# A three-helix minibinder against an MqsR family toxin

The starting design is a 69-residue minibinder that lays three helices against a Bacillales MqsR family toxin, from a type II toxin-antitoxin system. All structures and binding outcomes here come from computation, and none is an experimental measurement.

Target: MPRIAEPREIIDFLTAVKHVAARPGGFDLIPRKETLNVLAEHGWGRSFPRTVVRSLTIRNYSHTDADRDRPGEIWVFGTRIQSVSFYIKLKLDRVDGRHMVRCLSFHPEREGMEPLRFPYQVP

Starting design: MSEFERALAEDVAYGYLVLGVSAEELEAIAEKYREDDPELYEPFTRQLEKAKEYRASGGDPADPEKLIQ

Predicted complex (target, then binder):
């Protein structure tokens, strides 16, 4: 069962992510097949996910997973793009003393995945 | 207001006004930035102060978008 972070943790995470992703070299799109396929299908450049990530808010937060293979946590967000729910996995990583945002996934939600939750979208 | 500060304003305002994140919790985050990422301190604290003033003036917490303007 993934954990649901407290709002203060999410605010802190998003503040850091948006700040770091704005820097040159601060955003790394991991070239997964599903991610690259959706960019090609829409004619979106490799910089489009960075633009979307910089617009995320706490309303888009879904859940937080442990990274099974490495230290740190994986933060999952969801947003609708052209009426499709997109599944976005982010990790705030540290390389040579500086933070970097890893975008591990950027593709439509599909069956068999941990479902998107939106615990802090209040009516 | 910069794109970054606008995005920050939404999270801070929503957290404070809608989700009930305490001013103390948000101030603790800001104080961390003073030491670790000084560029974040001023815009974060500015948005927190705006949210506090909005509540004190009787602003509708269900409509924080007015605050971001």
């Amino acid at each position: 069962m993934p954990r649901i972070a407290e709002p203060r943790e999410i605010i802190d995470f998003l503040t850091a992510v948006k700040h770091v992703a704005a820097r040159p070299g601060g955003f790394d799109l991991i070239p997964r097949k599903e991610t690259l396929n959706v960019l090609a299908e829409h004619g979106w450049g490799r910089s489009f996910p960075r633009t979307v990530v910089r617009s995320l808010t706490i309303r888009n937060y879904s859940h937080t997973d442990a990274d099974r293979d490495r230290p740190g946590e994986i933060w999952v967000f969801g947003t609708r793009i052209q009426s499709v729910s997109f599944y976005i996995k982010l990790k705030l990583d540290r390389v040579d003393g500086r933070h970097m945002v890893r975008c591990l996934s950027f593709h439509p939600e599909r069956e068999g995945m941990e479902p998107l939750r939106f615990p802090y979208q209040v009516p | 207001m910069s794109e970054f500060e606008r995005a920050l304003a939404e999270d801070v305002a929503y957290g404070y006004l809608v989700l009930g994140v305490s001013a103390e919790e948000l101030e603790a985050i800001a104080e961390k930035y003073r030491e670790d990422d000084p560029e974040l301190y001023e815009p974060f604290t500015r948005q927190l102060e705006k949210a506090k003033e909005y509540r004190a003036s009787g602003g509708d917490p269900a409509d924080p978008e007015k605050l971001i303007q």

Binder helix 1 makes most of the contacts. Its Asp11 pairs with target Lys18, while its Tyr14 and Leu19 lie against target Ile58 and reach Tyr120. Helix 2 covers target Ile11 and forms salt bridges to Arg8 and Asp12, and helix 3 meets target Ile11, Thr15 and His19.

Each candidate carries substitutions in the binder and is compared with the parent sequence, the best design up to that point.

## 1. L26M

L26M is predicted to improve binding. Like the leucine before it, the helix 2 methionine rests on target Ile11, and its longer, flexible side chain may fit there more comfortably. Binder Tyr14 gains a hydrogen bond to target Arg59, while binder Glu10 loses its salt bridge to that arginine. This candidate becomes the parent sequence.

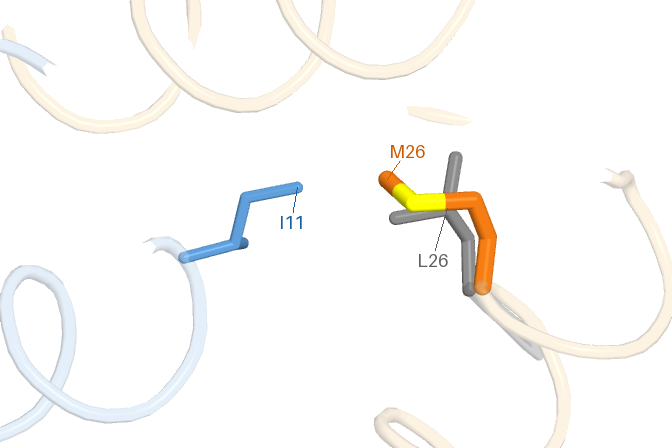
L26M beside target Ile11, with the old side chain gray, the new one orange and target residues blue. Only one of the repeated predictions is pictured each time, with dashes for its possible hydrogen bonds; the text counts only contacts that most of the models share.

## 2. V18M+K32N

Modelled with the target, V18M+K32N appears a much weaker binder, with no reliable pose. In the parent sequence, Val18 only grazes target Val122, and Lys32 pairs with target Asp12. Neutral asparagine cannot keep that salt bridge, though the longer methionine could also be responsible.

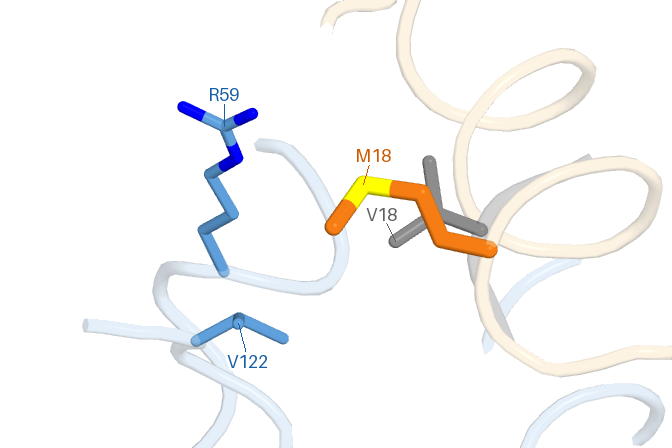
V18M with target Arg59 and Val122.

## 3. D11F+Y14Q

Predicted affinity falls sharply with D11F+Y14Q, and no convincing complex emerges. Binder Asp11 normally pairs with target Lys18 and hydrogen-bonds to the Ile58 backbone, which a phenyl ring cannot do. Glutamine lacks the ring that binder Tyr14 lays on target Ile58 and Arg59. Either loss might suffice.

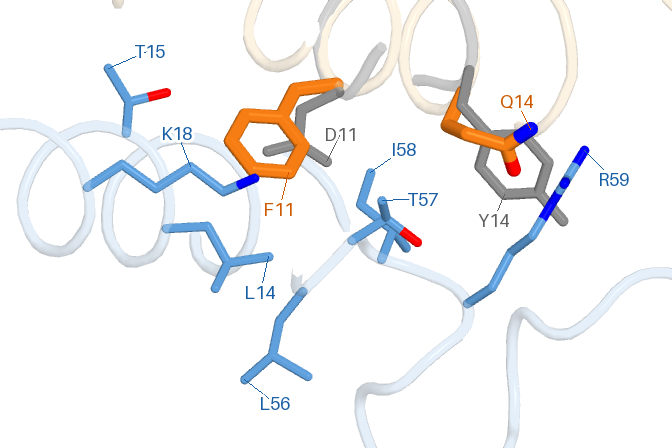
D11F+Y14Q among target residues including Lys18, Ile58 and Arg59.

## 4. F4Y+D11N

The computed binding call for F4Y+D11N is a large loss. Binder Phe4 lies against target Lys18 and His19, whereas tyrosine only brushes Lys18 and Arg54. Binder Asn11 touches target Leu14 but gives up both the salt bridge and the backbone hydrogen bond. Its shape is close to aspartate's, so the missing charge is a plausible contributor.

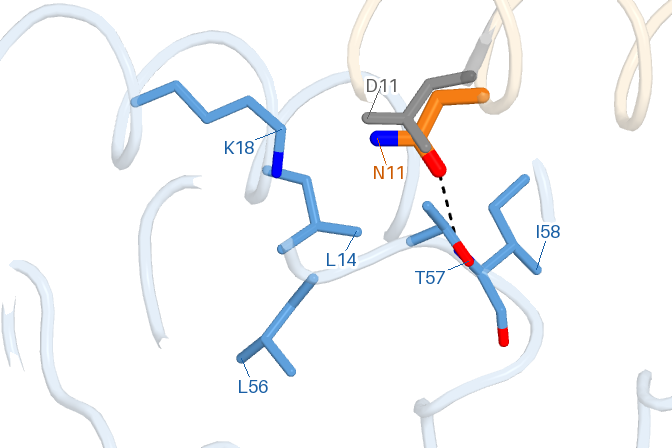
D11N with target Leu14, Lys18 and Ile58.

## 5. L8N+Y14W

With L8N+Y14W, the complex is expected to form far less readily, and the binder has no dependable pose. Polar asparagine replaces the leucine covering target Thr15. Tryptophan remains aromatic but is bulkier than binder Tyr14, and may not reproduce its hydrogen bonds to the backbone of target Tyr120 and Val122.

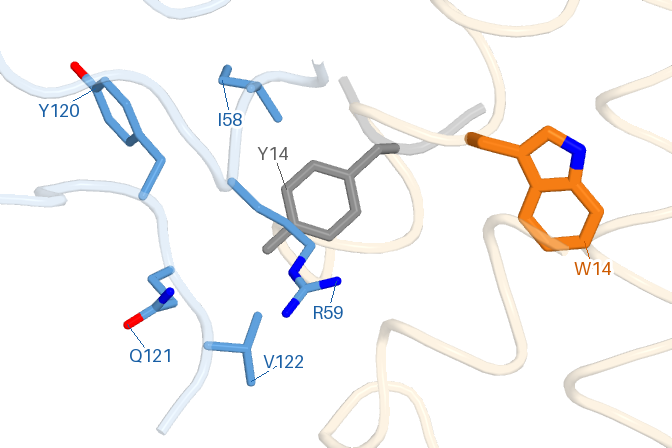
Y14W near target Ile58, Arg59, Tyr120 and Val122.

## 6. E25F

Were the binder to take on E25F, the predicted result would be a large loss of binding. Phenylalanine still lies against target Arg8, but the glutamate's salt bridge is gone, and several helix 1 contacts also disappear. Since this is the only substitution, it suggests that packing on this arginine is no replacement for pairing with its charge.

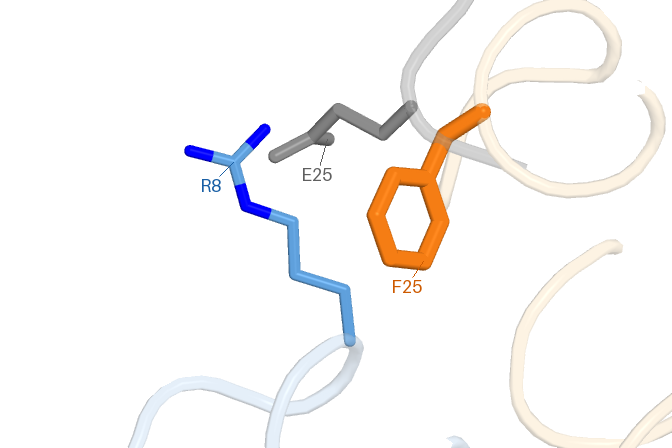
E25F beside target Arg8.

## 7. E3D+D11M

E3D+D11M greatly reduces predicted binding. The shorter Asp3 loses the salt bridge to target Arg54. Binder Met11 spreads over target Ile11, Leu14, Thr15 and Lys18, but without aspartate's charge pair or backbone hydrogen bond. The broader packing apparently cannot make up for the lost polar contacts.

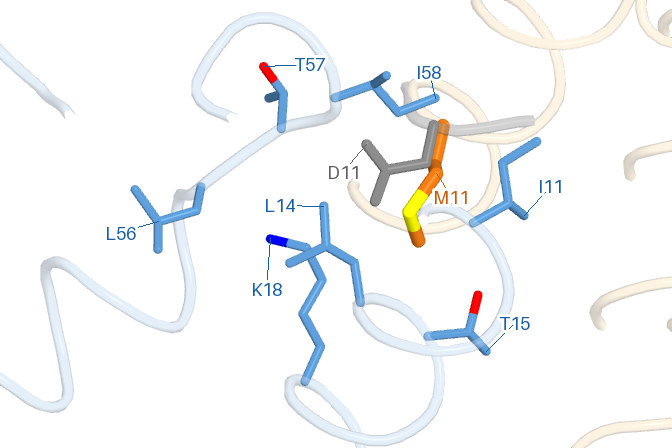
D11M among target Ile11, Leu14, Thr15 and Lys18.

## 8. L8S

L8S looks a much weaker binder in the model, which cannot place it with confidence. Serine is too small to cover target Thr15 as leucine does, and it favors helices less. The cost could lie in the contact or in the stability of helix 1.

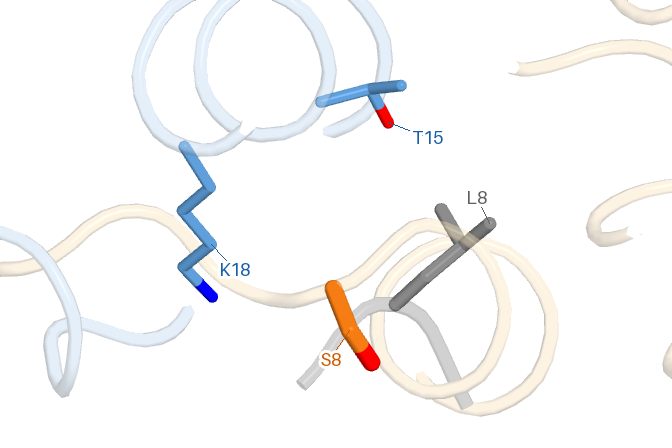
L8S laid onto the parent pose, with target Thr15 and Lys18.

## 9. I29R+K32Y

Computed affinity drops steeply for I29R+K32Y, with no trustworthy pose. Binder Ile29 lies on target Arg8 and Ile11, so arginine would bring positive charge next to a like charge and a hydrophobic patch. Tyrosine at 32 also forfeits the salt bridge to target Asp12.

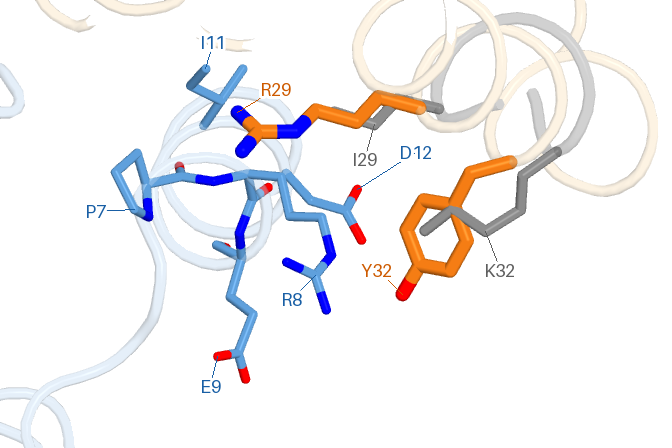
I29R+K32Y laid onto the parent pose, near target Arg8, Ile11 and Asp12.

## 10. E3P+Y33M

The predicted binding call for E3P+Y33M is a gain. Pro3 gives up the salt bridge to target Arg54 and only skims Ser55, but proline is often tolerated at the start of a helix. Binder Met33 loses tyrosine's hydrogen bond to target Asp12, keeps Thr15 and adds His19.

Helix 1 contacts also change: Phe4 meets target Arg54, Ala7 meets Ser55 and Glu10 hydrogen-bonds to Thr57, while Leu8 leaves Thr15. Better overall seating may explain the gain, which cannot be assigned to either substitution. Both enter the parent sequence.

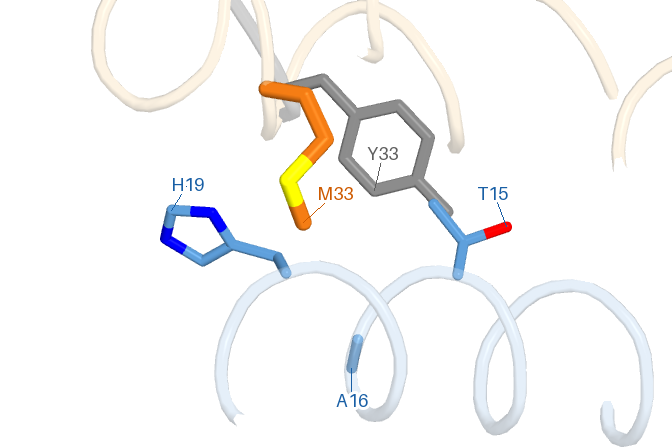
Y33M with target Thr15, Ala16 and His19, the old binder laid onto the new pose.

## 11. A7Q+M33L

If the binder undergoes A7Q+M33L, the complex is predicted to form much less readily. Gln7 trades alanine's contact with target Ser55 for a hydrogen bond to the Arg54 backbone, and binder Glu10 comes away from target Thr57. Binder Leu33 keeps target Thr15 but not His19. Extra bulk at 7 or shorter reach at 33 may be the cause.

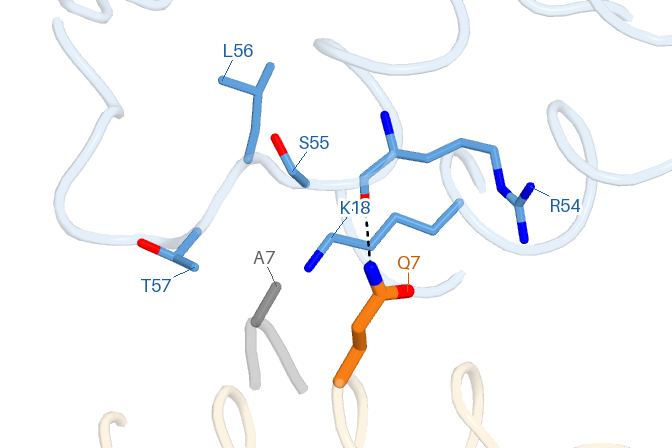
A7Q near target Arg54, Ser55 and Thr57.

## 12. V21I+L40K

V21I+L40K would bring a severe loss of modelled binding, leaving no credible pose. Isoleucine enlarges a loop residue that sits on target Pro7 and Arg8. Lysine is the more drastic change, putting positive charge where binder Leu40 covers target Thr15, Lys18 and His19, though its effect is not isolated.

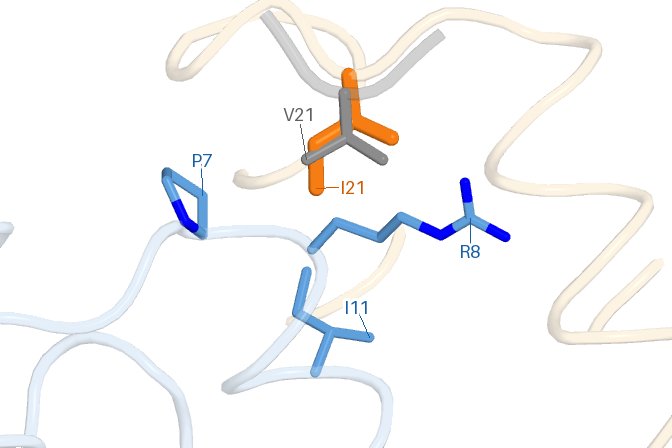
V21I with target Pro7, Arg8 and Ile11.

## 13. D11L+G15M

D11L+G15M is predicted to reduce binding greatly. The binder takes a different pose, with Leu11 on target Leu29, Pro31 and Arg46, and Met15 on target Asp28 and Pro31. Losing aspartate's polar contacts, or crowding the spot where binder Gly15 just touches target Ile11, may make the original site unfavorable.

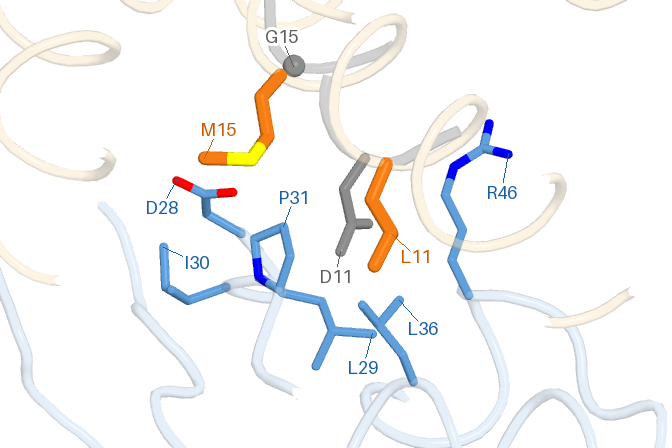
D11L+G15M near target Asp28, Leu29, Pro31 and Arg46, the old binder laid onto the new pose.

## 14. F4W+A7R

In the modelled complex, F4W+A7R seems a far weaker binder. Trp4 loses phenylalanine's packing on target Lys18 and Arg54 and hardly reaches His19. Binder Arg7 hydrogen-bonds to the backbone of target Arg54 but brings two positive charges together. As in candidate 11, binder Glu10 leaves target Thr57, hinting that long side chains at 7 unseat this stretch.

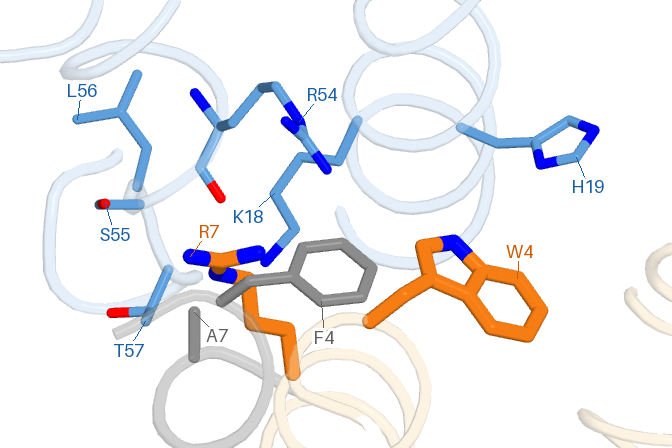
F4W+A7R near target Lys18, His19, Arg54 and Ser55.

## 15. E10L+I29V

Predicted affinity is far lower with E10L+I29V. Leu10 makes no lasting contact, whereas glutamate hydrogen-bonds to target Thr57 and lies against Arg59. The smaller binder Val29 touches target Arg8 and Asp12 but loses Ile11 and Thr15. The pose shifts, perhaps because two helices lose their hold together.

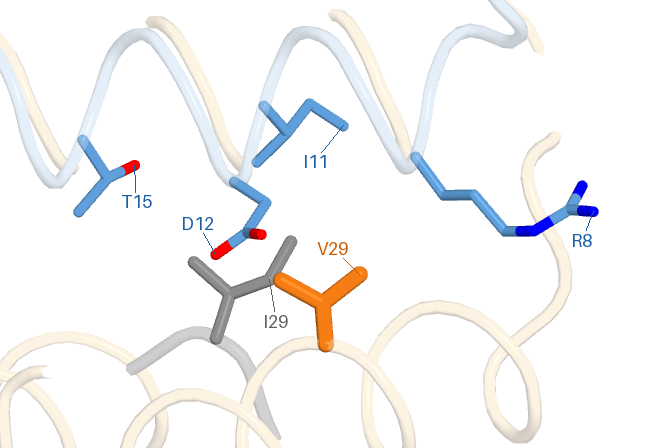
I29V with target Arg8, Ile11, Asp12 and Thr15.

## 16. P3R+D11N

The modelled binding call for P3R+D11N is a heavy loss, and the pose is uncertain. Arginine replaces a proline that scarcely meets target Ser55, and could be repelled by nearby Arg54. Asparagine at binder position 11 again removes the charge that pairs with target Lys18.

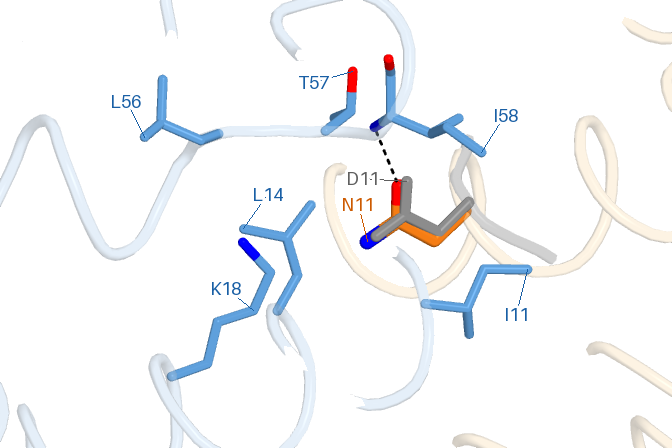
D11N with target Lys18, Thr57 and Ile58.

## 17. L19V+I29Y

With L19V+I29Y, the complex is expected to form far less readily, and no firm pose is found. Valine may be too short to span target Pro7, Ile58 and Tyr120 as binder Leu19 does. Tyrosine may be too large for binder Ile29's place against target Ile11, Asp12 and Thr15.

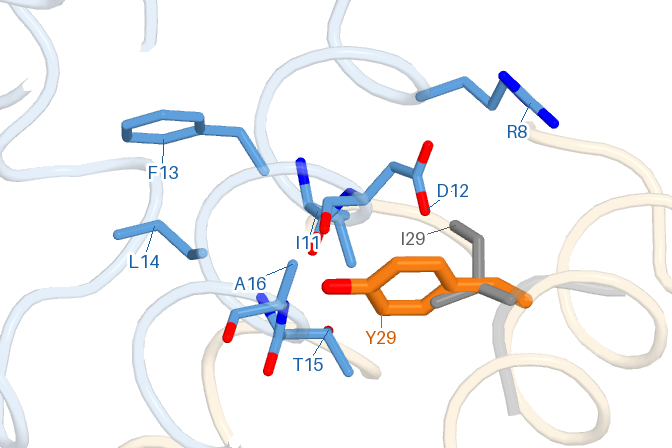
I29Y laid onto the parent pose, near target Ile11, Asp12 and Thr15.

## 18. L40I+P64F

Were the binder to take on L40I+P64F, predicted binding would improve. Ile40 keeps leucine's contacts with target Lys18 and His19 but drops Thr15. Phe64 lightly touches target Arg59, where the loop proline has no steady contact. Binder Tyr14 loses its hydrogen bond to Arg59 but gains packing on target Ile58 and Tyr120 and a bond to the Tyr120 backbone. That may help, but the substitutions' own contacts do not explain the gain. Both are kept.

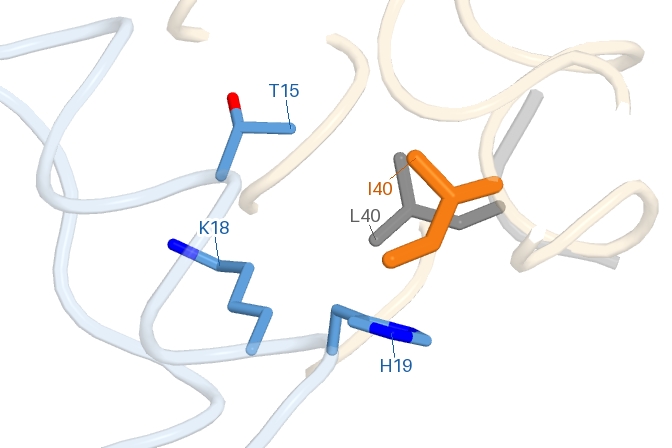
L40I with target Thr15, Lys18 and His19.

## The final design

Candidate 18 is the best overall, carrying E3P+L26M+Y33M+L40I+P64F. It is predicted to bind far better than the starting design, with a confidently modelled interface.

Final sequence: MSPFERALAEDVAYGYLVLGVSAEEMEAIAEKMREDDPEIYEPFTRQLEKAKEYRASGGDPADFEKLIQ

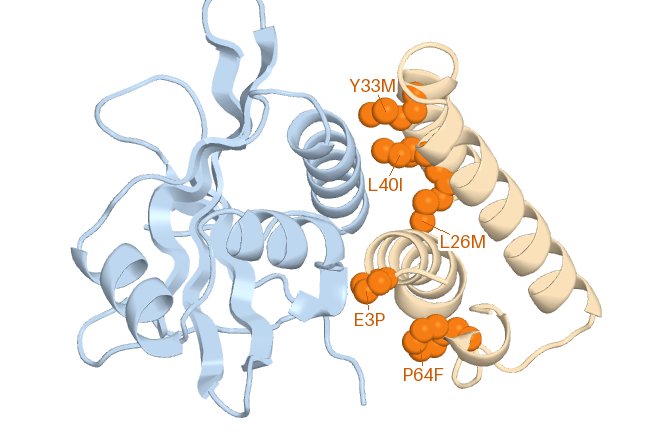
The final complex, with the target pale blue, the binder pale orange and the side chains that differ from the start as orange spheres.

## What the target wants from a binder

The predictions favor a hydrophobic center with well-placed polar contacts around it. Most substitutions come in pairs, so preferences at single positions are largely inferred.

On binder helix 1, they favor Asp11, which hydrogen-bonds to the backbone of target Ile58. Every candidate replacing it fares much worse, although each has a second substitution and the final model no longer shows the Lys18 salt bridge. They also favor Tyr14 and Leu19 against target Ile58 and Tyr120, Glu10 at target Thr57, Phe4 on target Lys18 and Arg54, and a small residue at 7. Leucine is preferred to serine at 8, even though its direct contact does not persist.

On helices 2 and 3, the favored arrangement has Met26, Ile29 and Phe44 covering target Ile11, with Met33 and Ile40 against target His19. Beside these, an acid at binder position 25 pairs with target Arg8, and a base at 32 pairs with target Asp12.

The predictions argue against neutralizing those charge pairs, adding positive charge near target Arg8, Lys18 or Arg54, and resizing binder residues 7, 19 or 29. The gains come with modest changes in hydrophobic packing that leave the central polar contacts in place.